Biochemist: The target is the Antitoxin SocA-like Panacea domain-containing protein from Halomonas.

Target sequence: MANVLNIANYLLAKAAASEGERAKLSNLKLQKLLYYVQGFHAVLLKRPAFDDRIEAWMHGPVIPTVYHHYKDHGNAQIPAIMPLEEVEIDEETAELVDEVFNVYAQHSAWHLRNLTHEEDPWINRFDANSGSSEIKLEDLEAFFPSLLE

Starting minibinder: QPQEEIDEAIDEFLKNPELWAMTPRERLREVERLREQFPPELQELYDKQGVDIRGFILDGGDDDWLR

Folding the sequences together gives this model.
């Protein structure tokens, strides 16, 4: 359905049009927002937003393909590369991403990281000794309904 | 929201490109300076994250090294 980098570009374009904390997207924050997009997309739209793996890393859920794509920015704010209207994304997914952005982008990356450390998908899959484990779609489907209440 | 205020300060600290140009020992000094900027009552909340913060900055902010 969606290319995960299209969703990332959509989030970056929304940030470029925002002010305050919502405007400040580092790689760390982008990973957390994509994680929440996938979880809510799976339970509200009944399908994943993207097919890429999510893994439980030391500092929360990460999509490794996206992480490595933006790694040259280090911990700095990532600029948008295209305006919002040019991003290839279906309307239903875009509306869900808009809602996730509105709710979660108000928080700093480190705050979102701390939120994920209290959530079952990360807790159940993180193993500091053996490296990351995949956070599977069924893990998100089991947990994310609790965030809708 | 004391915890969210602390998390936001940590986030702004970690985004500073000058931090990542420093040596690991210099980064640790900057972490202590960040801590000292909080009033004493907030320092205890900050300290709960101290190991995580120091680990992140000693790894050069590279989250994927430990996976």
């Amino acid at each position: 359905m969606a290319n995960v980098l299209n969703i990332a570009n959509y989030l970056l374009a929304k940030a470029a049009a925002s002010e305050g904390e919502r405007a400040k997207l580092s790689n760390l924050k982008l990973q957390k927002l994509l994680y929440y997009v996938q979880g809510f997309h799976a339970v509200l739209l009944k399908r994943p937003a993207f097919d890429d793996r999510i893994e439980a890393w030391m500092h929360g859920p990460v999509i490794p393909t996206v992480y490595h794509h933006y790694k040259d920015h280090g911990n700095a704010q990532i600029p948008a590369i295209m305006p919002l209207e040019e991003v290839e994304i279906d309307e239903e997914t875009a509306e869900l991403v808009d809602e996730v952005f509105n709710v979660y982008a108000q928080h700093s990356a480190w705050h979102l990281r701390n939120l994920t450390h209290e959530e079952d998908p990360w807790i159940n899959r993180f193993d500091a000794n053996s490296g990351s484990s995949e956070i599977k779609l069924e893990d998100l489907e089991a947990f994310f309904p609790s965030l809708l209440e | 929201q004391p915890q969210e205020e602390i998390d936001e300060a940590i986030d702004e600290f970690l985004k500073n490109p000058e931090l990542w140009a420093m040596t690991p020992r210099e980064r640790l000094r900057e972490v202590e300076r960040l801590r000292e900027q909080f009033p004493p009552e907030l320092q205890e909340l900050y300290d709960k994250q101290g190991v995580d913060i120091r680990g992140f900055i000693l790894d050069g902010g590279d989250d994927d090294w430990l996976r």

Structural biologist: All structures and binding effects here are computed predictions, not measurements.

Biochemist: What does D to N at position 64, in the binder's C-terminal loop, do?

Structural biologist: The predicted effect is negative. D64 rests against target W57 and H68, and with asparagine the binder cannot be placed reliably. The side chains are similar in size, so the negative charge may matter.

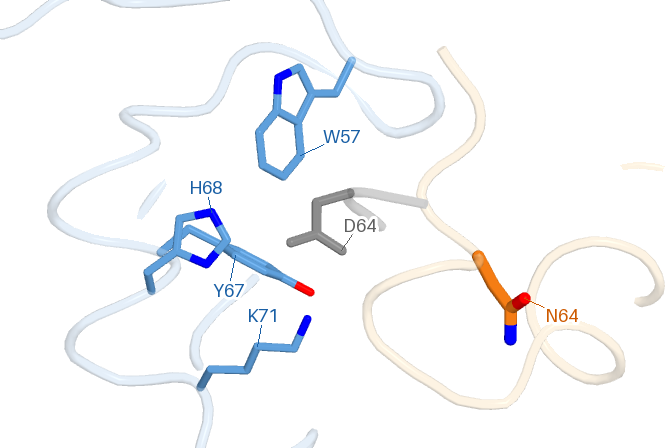
D to N at position 64, overlaid on the parent's pose, with the old side chain gray, the new orange, and target W57, Y67, H68 and K71 blue. Throughout, dashed lines are the polar contacts of just the one model drawn; the text counts only contacts that most of the models share.

Biochemist: And E to H at position 4 in helix 1, with D to V at position 52 in helix 4?

Structural biologist: Together they are expected to reduce affinity. E4 hydrogen-bonds to target H107, and D52 forms a salt bridge with target R113, which valine cannot make. The new pose is uncertain, and either change could be responsible.

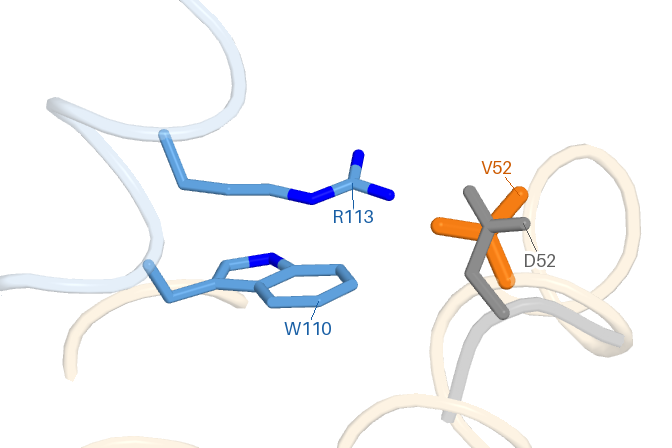
D to V at position 52, with target W110 and R113.

Biochemist: What about F to A at position 56, in helix 4?

Structural biologist: The predicted effect is about neutral, so the parent stays. F56 lies against target H59 and N75, whereas alanine meets target W110. Other contacts shift, perhaps balancing out: binder D62 loses its salt bridge to target K71, while binder L66 reaches target W57.

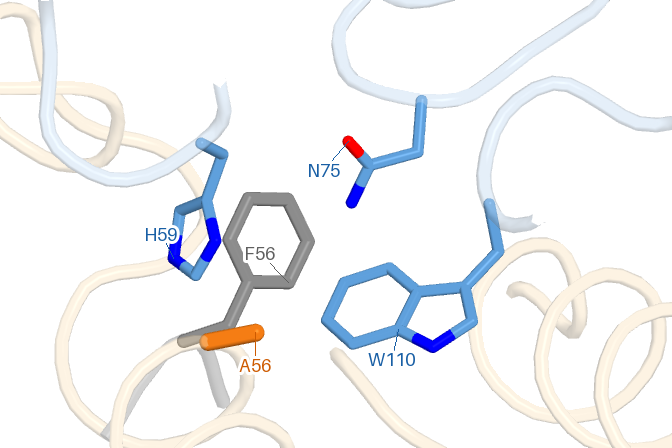
F to A at position 56, with target H59, N75 and W110.

Biochemist: How does I to V at position 10, in helix 1, fare?

Structural biologist: It is expected to reduce affinity. I10 packs against target W110, and the variant has no dependable pose. Valine, one carbon smaller, may cover that ring less well.

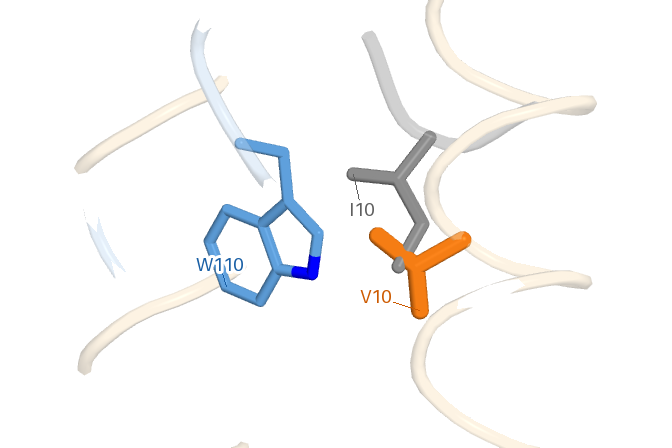
I to V at position 10, with target W110.

Biochemist: And D to S at position 63, in the terminal loop?

Structural biologist: This round's predicted effect is negative. D63 contacts target W57, H59 and Y67, and hydrogen-bonds to the H59 backbone. Serine, shorter and uncharged, may not sustain that bond, though its placement is unresolved.

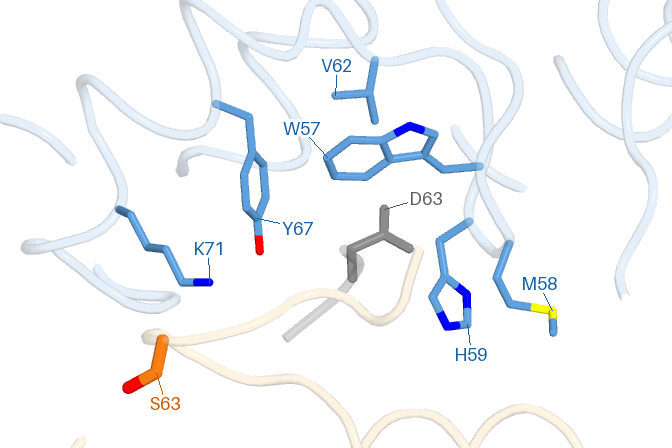
D to S at position 63, overlaid on the parent's pose, with target W57, H59 and Y67.

Biochemist: What of G to E at position 61 with R to F at position 67, in the same loop?

Structural biologist: The pair is expected to reduce affinity. G61 only grazes target Y67 and N75, while binder R67 leans on target S132. No trustworthy pose emerges, and I cannot separate losing a flexible glycine from losing a positive charge.

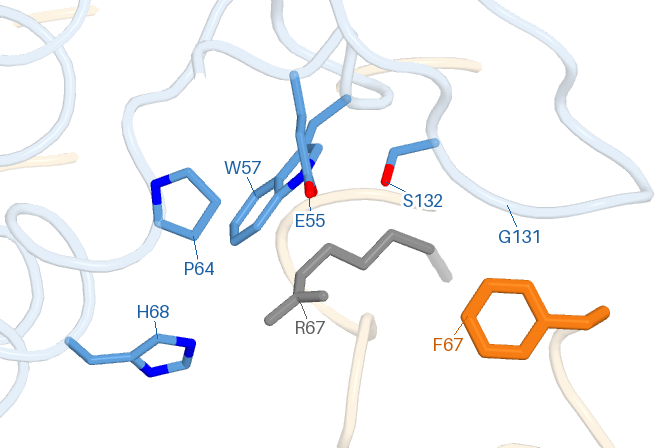
R to F at position 67, overlaid on the parent's pose, with target W57, G131 and S132.

Biochemist: What happens with E to M at position 4?

Structural biologist: The predicted effect is negative, and the binding mode is unclear. E4 sits against target H111 while hydrogen-bonding to H107. Methionine offers similar length without the carboxylate, which suggests the polar tip matters.

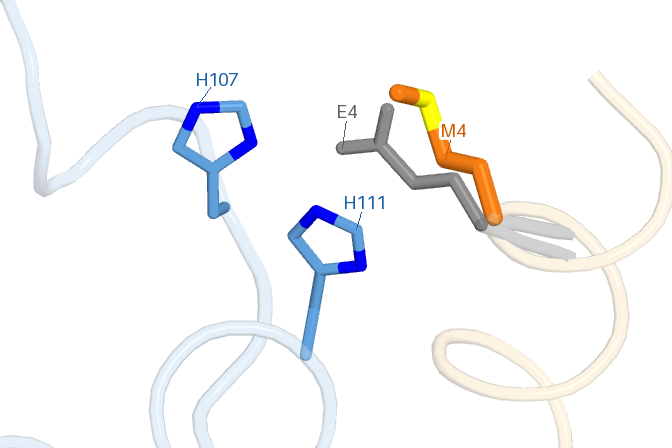
E to M at position 4, overlaid on the parent's pose, with target H107 and H111.

Biochemist: And K to W at position 15, in helix 1?

Structural biologist: Predicted affinity is essentially unchanged, so it is not kept. Lysine brushes target E21, K24 and N75; tryptophan settles against target K24, S26 and Q77. The added packing brings no evident benefit.

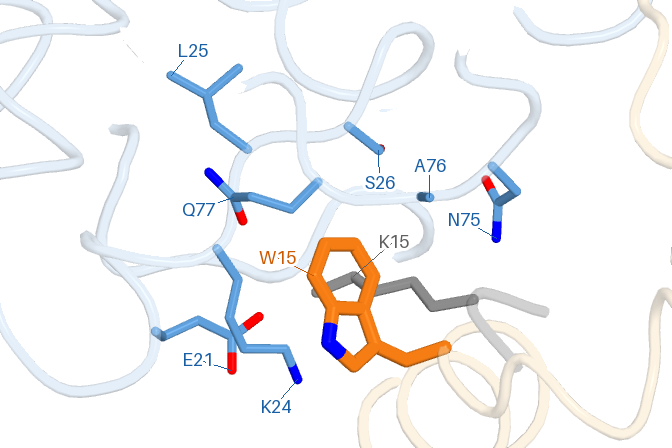
K to W at position 15, with target E21, K24, S26, N75 and Q77.

Biochemist: How about I to Y at position 10?

Structural biologist: That is expected to reduce affinity. The isoleucine contact with target W110 gives way to an uncertain pose. Since both smaller valine and larger tyrosine fall short, this spot seems to need a particular shape.

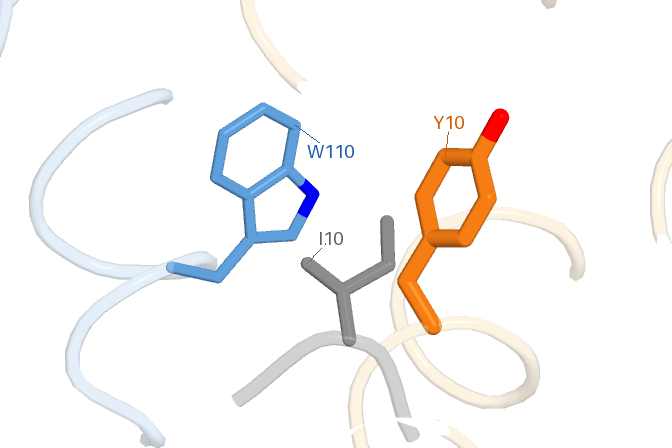
I to Y at position 10, with target W110.

Biochemist: What does L to R at position 66, in the terminal loop, do?

Structural biologist: The predicted effect is positive, and this becomes the parent. Leucine hardly reaches target G131, whereas arginine forms a salt bridge with target E55. The backbone of binder G61 also gains a hydrogen bond to target N75. Pairing opposite charges plausibly steadies the loop.

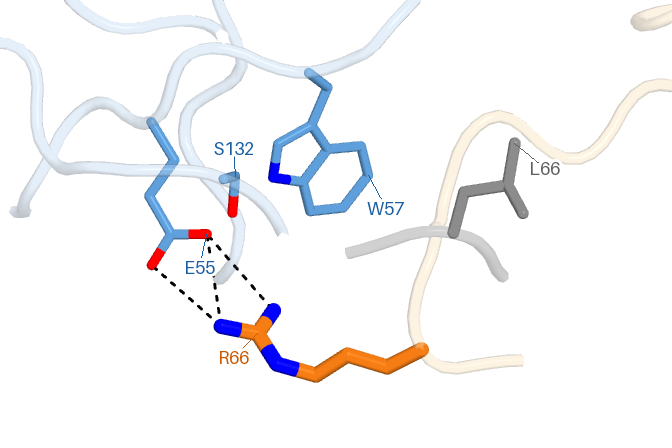
L to R at position 66, with the old binder overlaid on the new pose beside target E55, W57 and S132.

Biochemist: And F to H at position 56?

Structural biologist: It is expected to reduce affinity sharply. F56 contacts target H59 and N75, and the variant finds no convincing pose. Alanine is tolerated in the earlier parent, so introducing a polar ring may matter more than losing phenylalanine.

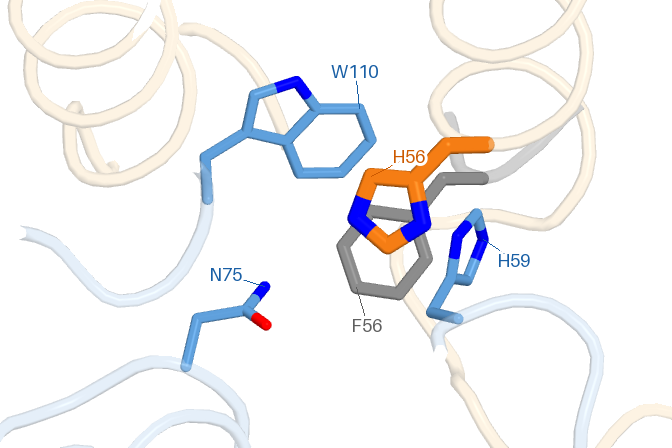
F to H at position 56, with target H59, N75 and W110.

Biochemist: What about F to A at position 56 with G to H at position 61?

Structural biologist: The predicted effect is strongly negative. With the pose in doubt, neither F56's packing nor G61's backbone bond to target N75 has a clear replacement. Alanine's earlier neutrality casts suspicion on position 61, but the parent differs, so the cause stays open.

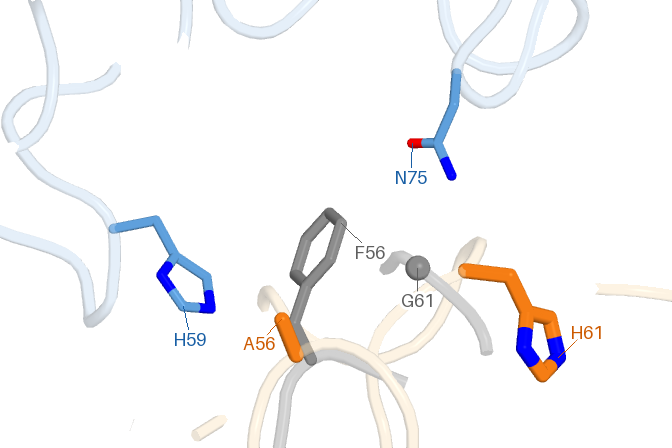
F to A at position 56 and G to H at position 61, with target H59 and N75.

Biochemist: And E to Q at position 4 with G to K at position 61?

Structural biologist: This round is expected to reduce affinity greatly. Glutamine removes the charge beside target H107, and lysine restricts a backbone that bonds to target N75. Either might hurt, and the modelled complex is too uncertain to tell.

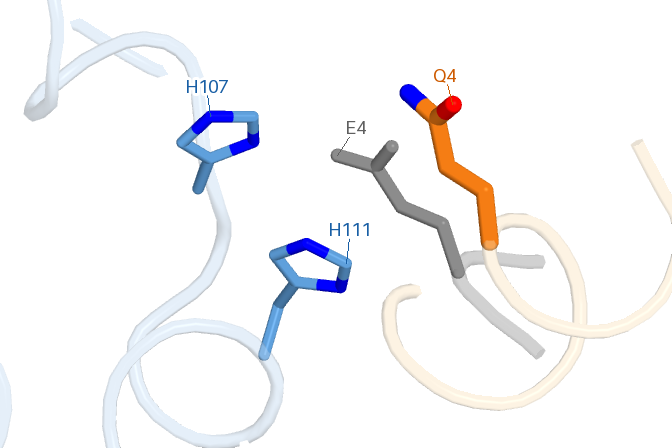
E to Q at position 4, with target H107 and H111.

Biochemist: How does W to Y at position 65, in the terminal loop, fare?

Structural biologist: Its predicted effect is strongly negative. W65 nestles against target W57, G131 and S132, and hydrogen-bonds to S132. The variant lacks a reliable pose; tyrosine's smaller ring probably cannot reproduce that fit.

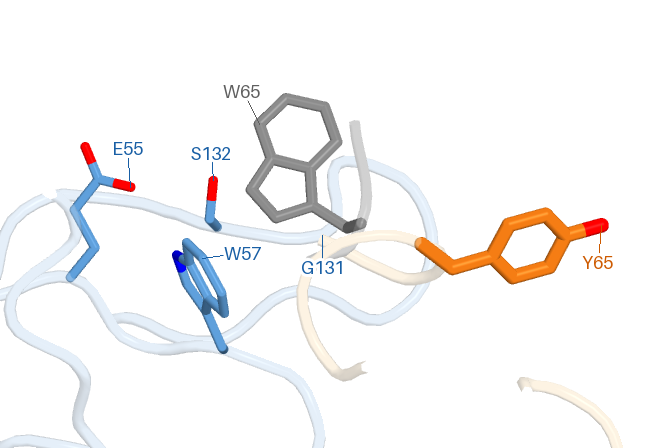
W to Y at position 65, with target W57, G131 and S132.

Biochemist: What of D to N at position 11 in helix 1, with Q to F at position 49 in helix 4?

Structural biologist: They are expected to reduce affinity substantially. D11 hydrogen-bonds to the backbone of target W110, and Q49 to target W110 and N114. Asparagine is a weaker acceptor and phenylalanine has no polar group, so either could explain the poorly defined complex.

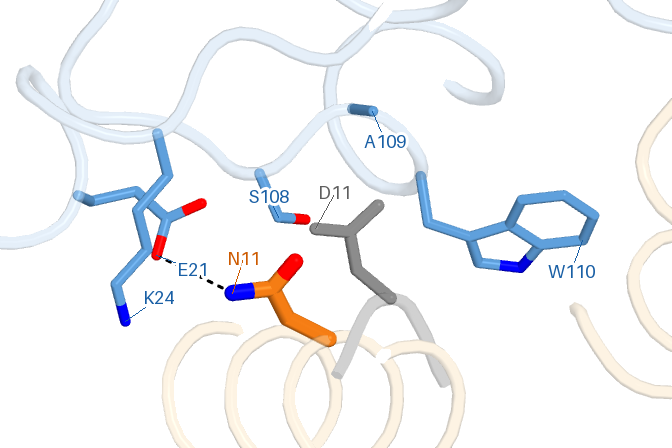
D to N at position 11, with target S108, A109 and W110.

Biochemist: And W to F at position 20 in helix 2, with D to N at position 52?

Structural biologist: The predicted effect is negative by a wide margin, with no clear pose. Phenylalanine shrinks the ring that meets target N75, and asparagine cannot keep the salt bridge to target R113. Their contributions are not separable.

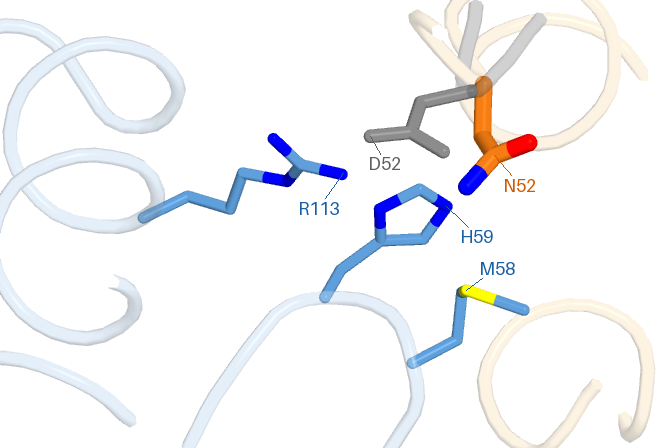
D to N at position 52, with target M58, H59 and R113.

Biochemist: What happens with G to R at position 55, in helix 4?

Structural biologist: It is expected to enhance affinity and is carried forward. Glycine has no stable contact, while arginine lies against target M58, so its length may matter more than its charge. Binder W65 also gains packing with target N27 and L28, although G61 loses its bond to target N75.

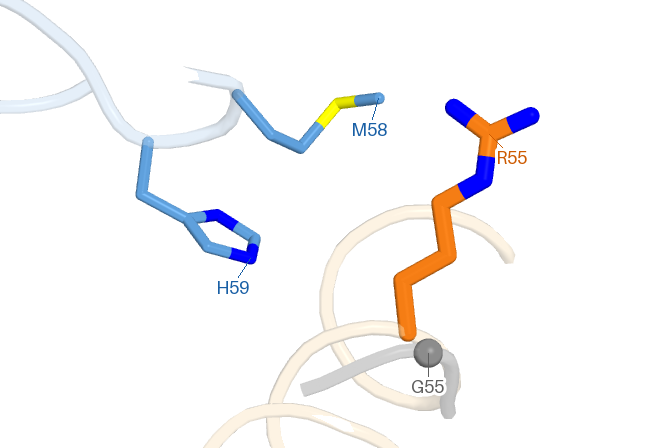
G to R at position 55, with target M58 and H59.

Biochemist: How about D to G at position 7 in helix 1, with I to V at position 53 in helix 4?

Structural biologist: The predicted effect is positive, and both join the parent. Glycine gives up D7's hydrogen bonds to target H111 and N114, but valine packs against target W110, which I53 only skims. Binder D11 gains a hydrogen bond to the backbone of target A109. Smaller side chains may let the helices seat better, though neither change can be credited alone.

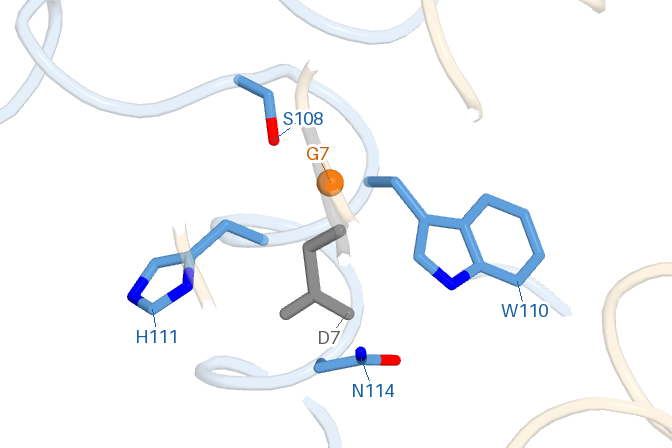
D to G at position 7, with target S108, W110, H111 and N114.

Biochemist: And G to P at position 61?

Structural biologist: That is expected to reduce affinity severely. Neither residue holds a steady target contact, and binder D62 even gains a backbone hydrogen bond to target K71. Contacts don't explain this result; proline may strain the loop.

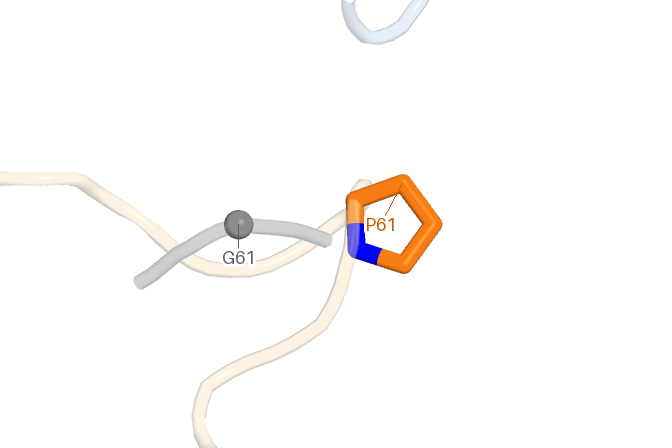
G to P at position 61, with the old binder overlaid on the new pose.

Biochemist: Which design is best overall?

Structural biologist: The one combining L to R at position 66, G to R at position 55, D to G at position 7 and I to V at position 53. Its interface is confidently modelled, and the predicted effect relative to the start is strongly positive.

Final sequence: QPQEEIGEAIDEFLKNPELWAMTPRERLREVERLREQFPPELQELYDKQGVDVRRFILDGGDDDWRR

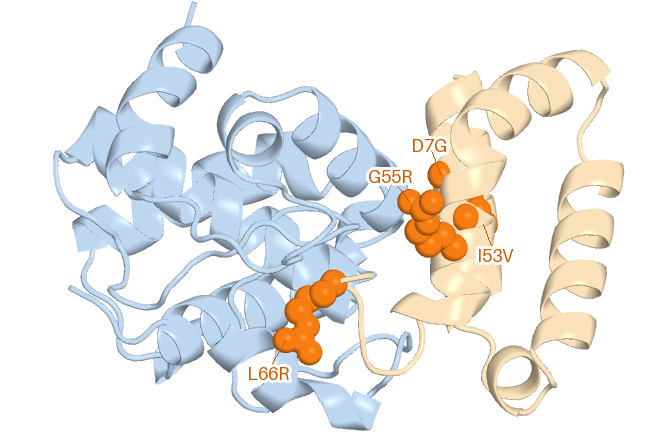
The final complex, with the target pale blue, the binder pale orange and side chains that differ from the start as orange spheres.

Biochemist: So what does this target want from a binder?

Structural biologist: The predictions favor hydrophobic side chains around target W110, supplied by binder I10, L14, V53 and F56. Polar partners surround them: binder E4 for target H107, D11 for the target backbone at A109 and W110, Q49 for target W110 and N114, and acidic E12 and D52 for target K24 and R113.

They also favor binder W20 against target N75, and W65 against target N27, L28, W57, V62 and Y67. Arginines at binder positions 55 and 66 reach target M58 and W57, though the salt bridge to target E55 does not persist in the final model.

The predictions favor keeping G61, D63 and D64 in the binder's loop, and avoiding methionine at position 4, valine or tyrosine at 10, histidine at 56, proline at 61 and tyrosine at 65.